# Designing a minibinder against Tissierellia ferritin

The target is ferritin from Tissierellia.

Target sequence: MISERLAKAINEQLNFELASGFIYKGMEAYFGKEGYDGFKHFMKLQAEEEYEHHQKFAEFLYSVDKCVEYTEIPGVKNEYKSPKDAIEQALGHEQEVTKRIHNLYEIALEEKDYEAITILDWFLNEQVEEEDNFRHILDQYELLDDAKTTTYWIDKELGKRQ

Starting binder: MIDLLDLSDEELEEAADIYVEGYKEYKETGSLSSLKKFFKPFYSEDNFEVRFEIVNAIFYEKLSPSEIKEKLIELVKEKKKQ

Predicted starting complex, target first:
């Protein structure tokens, strides 16, 4: 049976996943305002994925007869210095999520909670992809000489996300 | 300064081999060092589309090293026809 400690930590994490979605809604608003329709589309879908991530944690808590408590979500930025700056902040945020998942994993290992480990394994694999998505965009900026032209071409590519 | 689009067929083959070595380094280590070194001599407006396409391919396409080499050569030759 899941401990109160681990259940509380997972509940904090599901709220953090919702907050992550809200951060990406702020980026969506920024990109929409600036006319970057591909980046806007990408962030809309990213925010939807963060909602699904929170739901996966919430459903786990329900399945082990624990309560889910939704808490205050902080306000978010709607302005960034550039599309590249927004992506840099997105990568930094995903790296924080990864760190939090690692911390949950350590608690689950310490308590030998194998059911929690199973769901956390899924999130570890998901975080590899989440960080890679943003890291690849930044690597494109690094390899190409004109940030403005690079932004234009990346915008077209990101608009293809399904 | 020599543009990527001004390379002879022999020079393009040699450049493509260097590009593939940079790609292999990136796949093995995560380092962009060799790829950055490859692109810097070729920065120009005329070949930006080619450079973007081959950079995009290494991040989003599952291509073998030989396929990446072929793609770079093809992209350059197609752009030259324009």
């Amino acid at each position: 049976m899941i401990s109160e400690r681990l259940a509380k930590a997972i509940n904090e994490q599901l709220n953090f996943e919702l907050a992550s979605g809200f951060i990406y809604k702020g980026m969506e608003a920024y990109f929409g305002k600036e006319g970057y329709d591909g980046f806007k589309h990408f962030m809309k879908l990213q925010a939807e994925e963060e909602y699904e991530h929170h739901q996966k944690f919430a459903e786990f808590l329900y399945s082990v007869d624990k309560c889910v408590e939704y808490t205050e979500i902080p306000g978010v930025k709607n302005e960034y210095k550039s599309p590249k700056d927004a992506i840099e902040q997105a990568l930094g945020h995903e790296q924080e999520v990864t760190k939090r998942i690692h911390n949950l994993y350590e608690i689950a290992l310490e308590e030998k909670d194998y059911e929690a480990i199973t769901i956390l394994d899924w999130f570890l694999n998901e975080q590899v992809e989440e960080e890679d998505n943003f890291r690849h965009i930044l690597d494109q900026y690094e390899l190409l000489d004109d940030a403005k032209t690079t932004t234009y071409w990346i915008d077209k590519e990101l608009g293809k996300r399904q | 300064m020599i543009d990527l689009l001004d390379l002879s067929d022999e020079e393009l083959e040699e450049a493509a081999d260097i590009y593939v070595e940079g790609y292999k380094e990136y796949k093995e280590t995560g380092s962009l060092s060799s790829l950055k070194k490859f692109f810097k001599p070729f920065y120009s407006e005329d070949n930006f589309e080619v450079r973007f396409e081959i950079v995009n391919a290494i991040f989003y396409e599952k291509l073998s090293p030989s396929e990446i080499k072929e793609k770079l050569i093809e992209l350059v030759k197609e752009k030259k026809k324009q």

All structures and binding effects described here come from computation, not measurement.

## The binder's loop and its surroundings

The first step, Glu28→Lys + Tyr43→Asn, is predicted to weaken binding relative to the starting design. In the binder's loop, Tyr43 lies against target Asp145 and hydrogen-bonds to the backbone of target Leu143. The shorter Asn does neither. Position 28 makes no lasting contact in either form, so the loop is the likelier cause.

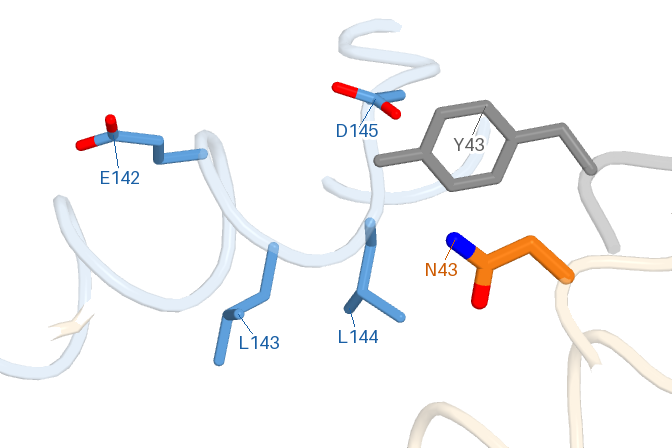
Tyr43→Asn beside target Leu143 and Asp145, with the old side chain gray, the new one orange and target residues blue. Each close-up shows one of several predicted models, with close polar atoms joined by dashes; the text counts only contacts that most of the models share.

Ser66→Glu, also made on the starting design, comes out behind in the prediction. Neither side chain at this helix 4 position engages the target, so the contacts offer no explanation.

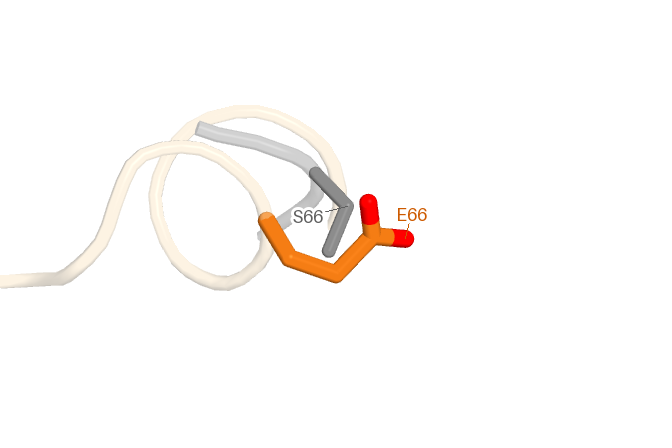
Ser66→Glu, with no target residue near enough to show.

Tyr43→Gln + Ile58→Val outperforms the start in silico and becomes the best design so far. Gln43 gives up the backbone hydrogen bond but still rests on target Asp145, perhaps because it reaches farther than Asn. In helix 3, Val58 loses the faint contact Ile had with target Leu143, and binder Phe52 leaves target Leu144. These losses do not explain the gain.

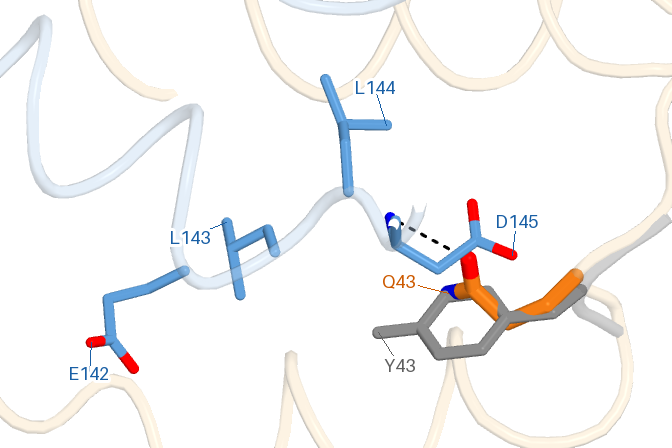
Tyr43→Gln beside target Leu143 and Asp145.

Glu45→Ala + Val55→Met is expected to hurt greatly and is dropped. Loop position 45 has no stable contact before or after, while Met55 in helix 3 meets target Gln140, Leu143 and Leu144 just as Val did. The longer side chain may crowd this site, despite a new hydrogen bond from binder Tyr26 to target Asp139.

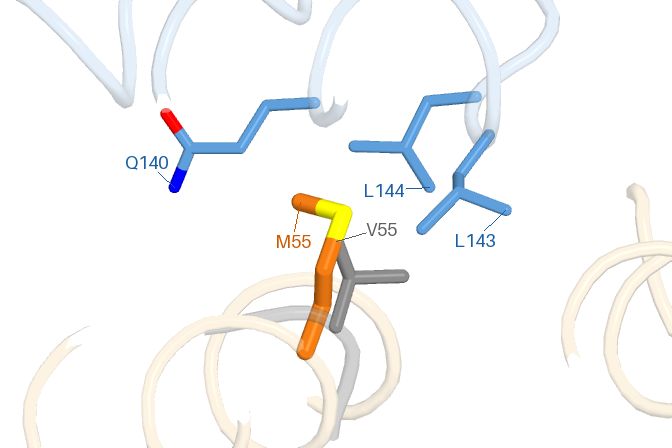
Val55→Met against target Gln140, Leu143 and Leu144.

Tyr26→Val + Glu45→Asn underperforms the best design so far in silico. Tyr26 in helix 1 grazes target His136 and Asp139, which the smaller Val does not, and binder Lys36 slips off target Leu143. Position 45 again stays unengaged. The lost contacts may matter, though an effect on the loop is also possible.

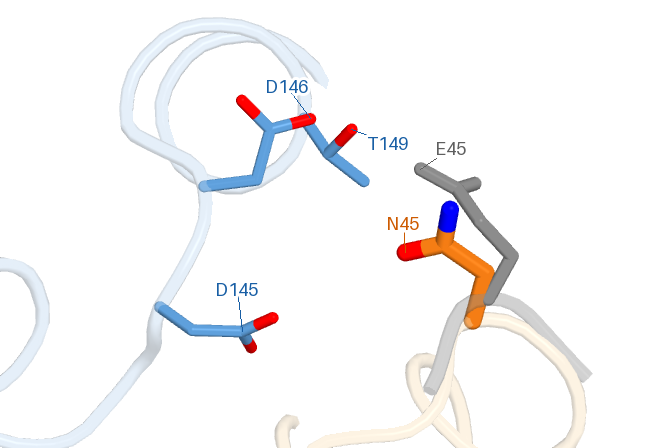
Glu45→Asn near target Asp145, Asp146 and Thr149.

## Helix 2 beside target Glu142 and Leu143

With Leu35→Ile + Lys36→Arg, predicted binding weakens sharply, and neither substitution is kept. Ile35 still touches target Leu143. Arg36 preserves the salt bridge to target Glu142 but leans on that residue instead of Leu143. Binder Val55 also loses target Leu144, although its helix 3 neighbors gain contacts. Ile branches close to the backbone and suits helices less well than Leu, which may contribute.

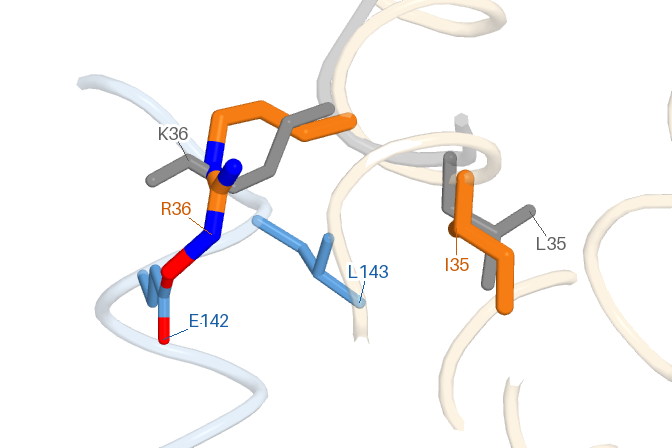
Leu35→Ile + Lys36→Arg beside target Glu142 and Leu143.

## Helix 3 around target Trp153

The step Phe52→Met + Lys79→Glu comes out far behind in the prediction. Binder Phe52 lies against target Trp153 and Ile154, whereas Met keeps Trp153 and trades Ile154 for Leu144. Nearby contacts rearrange, and binder Asn56 loses its hydrogen bond to target Gln140. Position 79 in helix 4 stays off the interface, suggesting that flexible Met is a poor replacement for the flat ring.

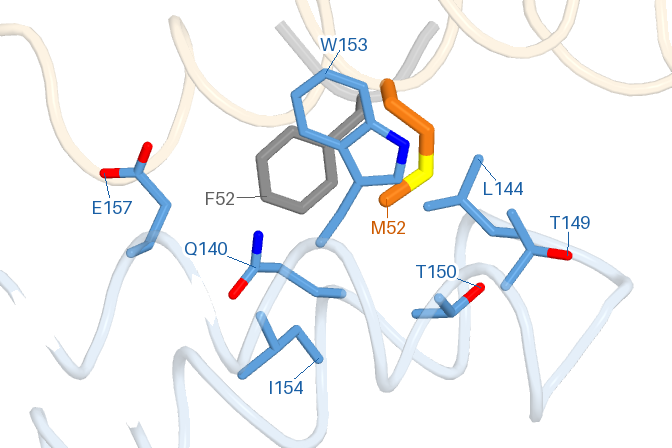
Phe52→Met among target Leu144, Trp153 and Ile154.

Phe48→Gly + Glu49→Gln is expected to hurt severely. Binder Phe48 covers target Leu144, Thr149, Thr150 and Trp153, and binder Glu49 also touches that tryptophan. The variant cannot be placed reliably on the target, so its contacts are unknown. Gly removes a large nonpolar surface and tends to loosen helices, both plausible costs.

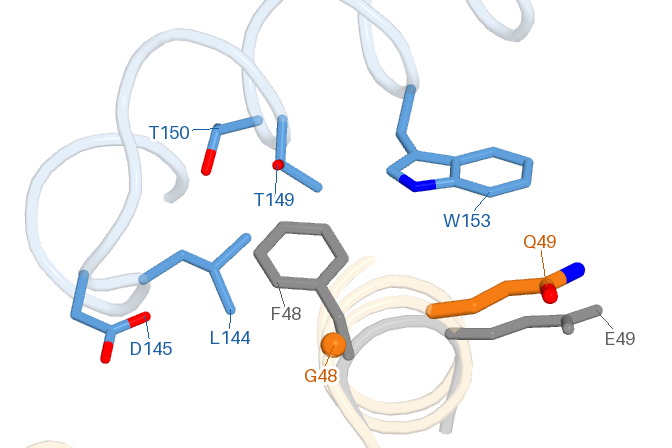
Phe48→Gly + Glu49→Gln with target Leu144, Thr149, Thr150 and Trp153.

At the same positions, Phe48→Tyr + Glu49→Asp underperforms the best design so far in silico. Tyr retains the ring's contacts and adds hydrogen bonds to the side chain and backbone of target Thr150, while Asp still reaches target Trp153. The new bonds may not repay the cost of taking a hydroxyl out of water, or Asp may suit the helix less well. Binder Phe48, Glu49 and Phe52 all stay.

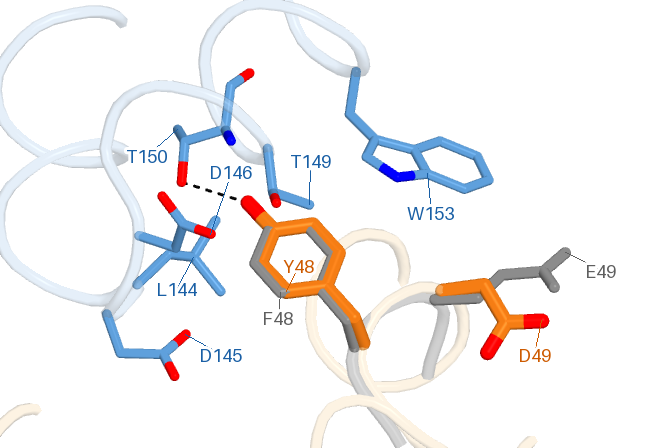
Phe48→Tyr + Glu49→Asp near target Thr149, Thr150 and Trp153.

## The region facing target Gln140, and the binder's body

Ile54→Met + Val55→Thr is predicted to strengthen binding, and both substitutions carry forward. Position 54 makes no lasting target contact either way. Thr55, similar in size to Val, keeps the contacts with target Gln140, Leu143 and Leu144 and adds a hydrogen bond to Gln140. A polar partner without extra bulk plausibly explains the gain, even as binder Leu35 and Lys36 lose touch with target Leu143.

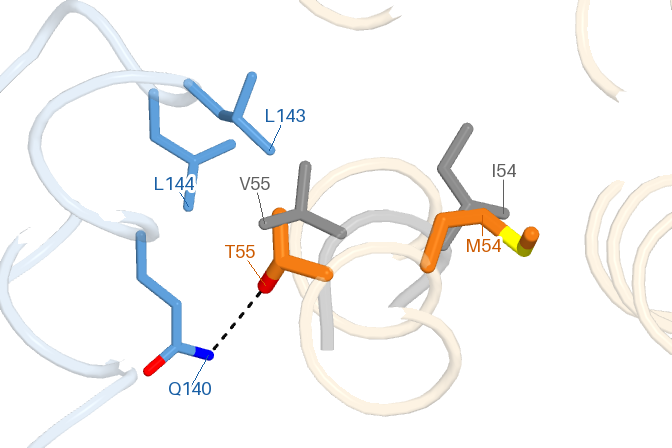
Ile54→Met + Val55→Thr with target Gln140, Leu143 and Leu144.

Leu72→Ala comes out ahead in the prediction and joins the best design so far. This helix 4 position touches the target in neither form. Elsewhere, binder Leu35 and Phe39 settle onto target Leu143, and binder Tyr60 gains packing against target Gln140 as binder Thr55 loses it. The smaller side chain may act indirectly by letting the helices shift.

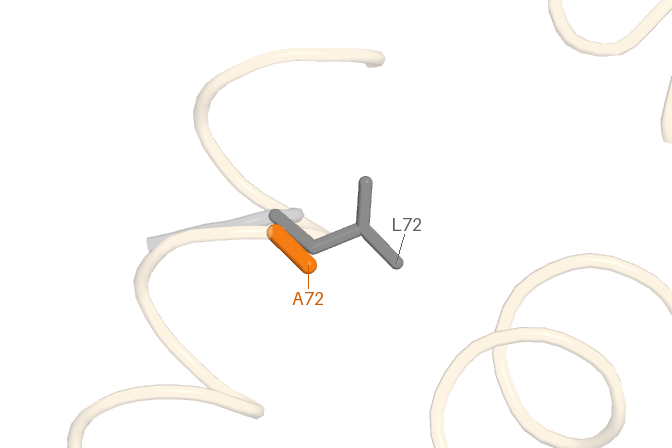
Leu72→Ala, with no target residue close enough to draw.

## Along the target, from His136 to Trp153

Tyr26→His + Leu32→Phe underperforms by a wide margin in silico. Binder Tyr26 by now hydrogen-bonds to target His136, a link His26 does not maintain. Phe32 in helix 2 touches target Asp139 and Leu143 as Leu did, but binder Tyr60 loses its hold on target Gln140. Lost hydrogen bonds, added bulk or both could be responsible.

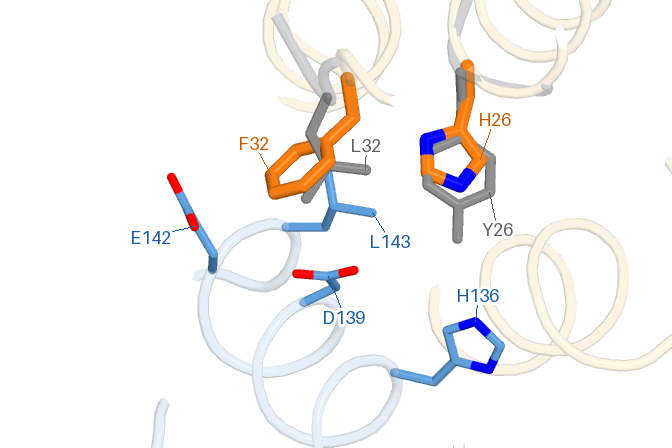
Tyr26→His + Leu32→Phe near target His136, Asp139 and Leu143.

For Gln43→Asn + Glu49→Trp, the prediction is much weaker binding. Asn43 again fails to hold target Asp145, and binder Leu35 loses target Leu143. Trp49 contacts target Trp153 as Glu did, so its large ring finds no new partner. The result fits a need for reach at position 43 without isolating it.

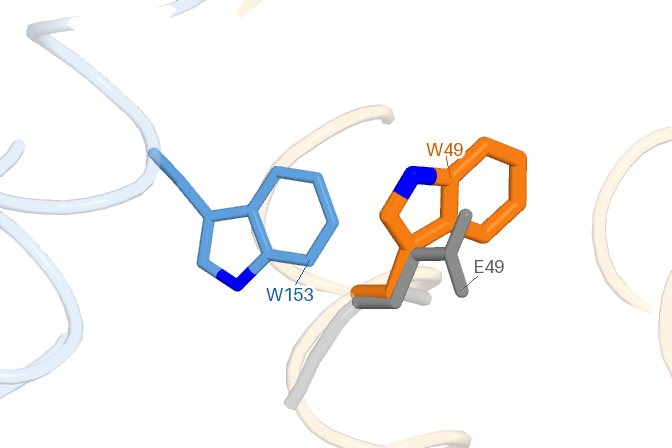
Glu49→Trp beside target Trp153.

Gln43→Pro + Thr55→Val falls far behind the best design so far in the prediction. Pro loses target Asp145 and may constrain the loop. Val55 fits against target Gln140, Leu143 and Leu144 but has no hydroxyl to bond with Gln140. Binder Phe39 and Tyr60 lose packing too. Either substitution could account for the decline.

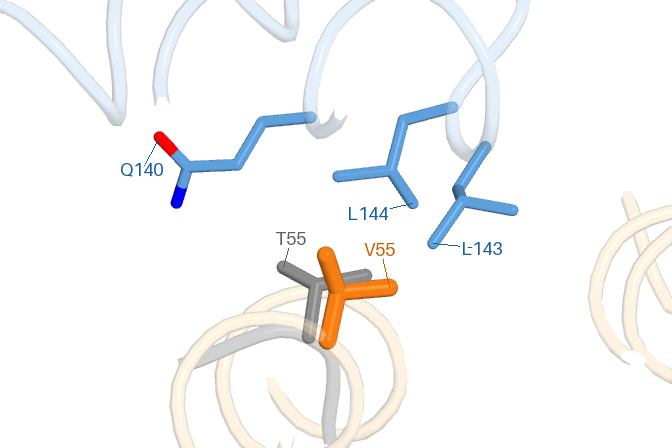
Thr55→Val against target Gln140, Leu143 and Leu144.

Tyr26→Phe + Phe59→Leu is expected to hurt. Lacking the hydroxyl, Phe26 loses the hydrogen bond to target His136 and only brushes target Asp139. Leu59 in helix 3 keeps target His136, Asp139 and Gln140 but no longer reaches Leu143. Binder Thr55 and Tyr60 also stop hydrogen-bonding to target Gln140, which a new bond from binder Asn56 to target Glu157 apparently cannot offset.

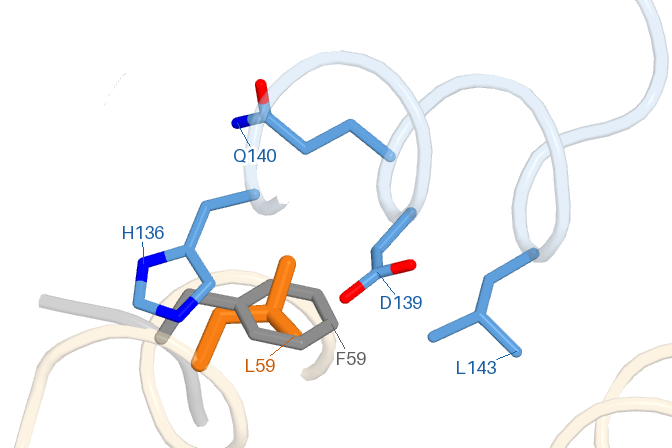
Phe59→Leu among target His136, Asp139, Gln140 and Leu143.

## The whole interface

The best design overall carries Tyr43→Gln + Ile54→Met + Val55→Thr + Ile58→Val + Leu72→Ala. It comes out far ahead of the start in the prediction, with a confidently modelled interface.

Final binder: MIDLLDLSDEELEEAADIYVEGYKEYKETGSLSSLKKFFKPFQSEDNFEVRFEMTNAVFYEKLSPSEIKEKAIELVKEKKKQ

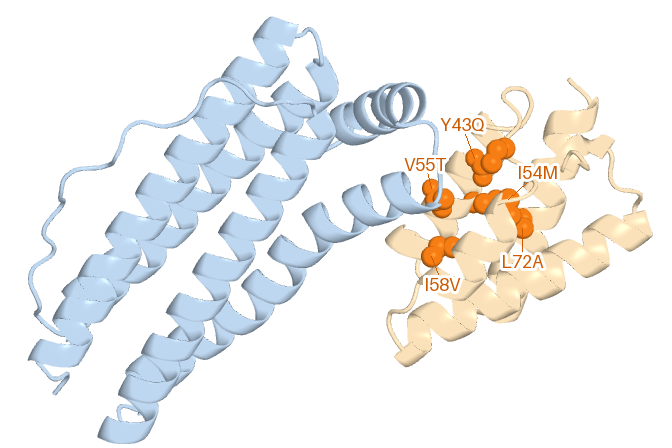
The final complex, with the target pale blue, the binder pale orange and the substituted side chains as orange spheres.

The predictions favor a binder that covers the target's nonpolar side chains. Phenylalanines at binder positions 48 and 52 suit the patch around target Leu144 and Trp153, while binder Leu32, Leu35, Phe39 and Phe59 surround target Leu143.

They also favor well-placed polar partners. A compact Thr at binder position 55 joins Asn56 and Tyr60 in hydrogen-bonding to target Gln140. Binder Tyr26 bonds to target His136, binder Lys36 pairs with target Glu142, and binder position 43 appears to need enough length, as in Gln, to reach target Asp145.

The predictions argue against replacing the phenylalanines at binder positions 48, 52 and 59, adding bulk at 32, 49 or 55, placing Asn or Pro at 43, or giving up Tyr26. Most substitutions come in pairs, so these preferences are inferences rather than isolated effects.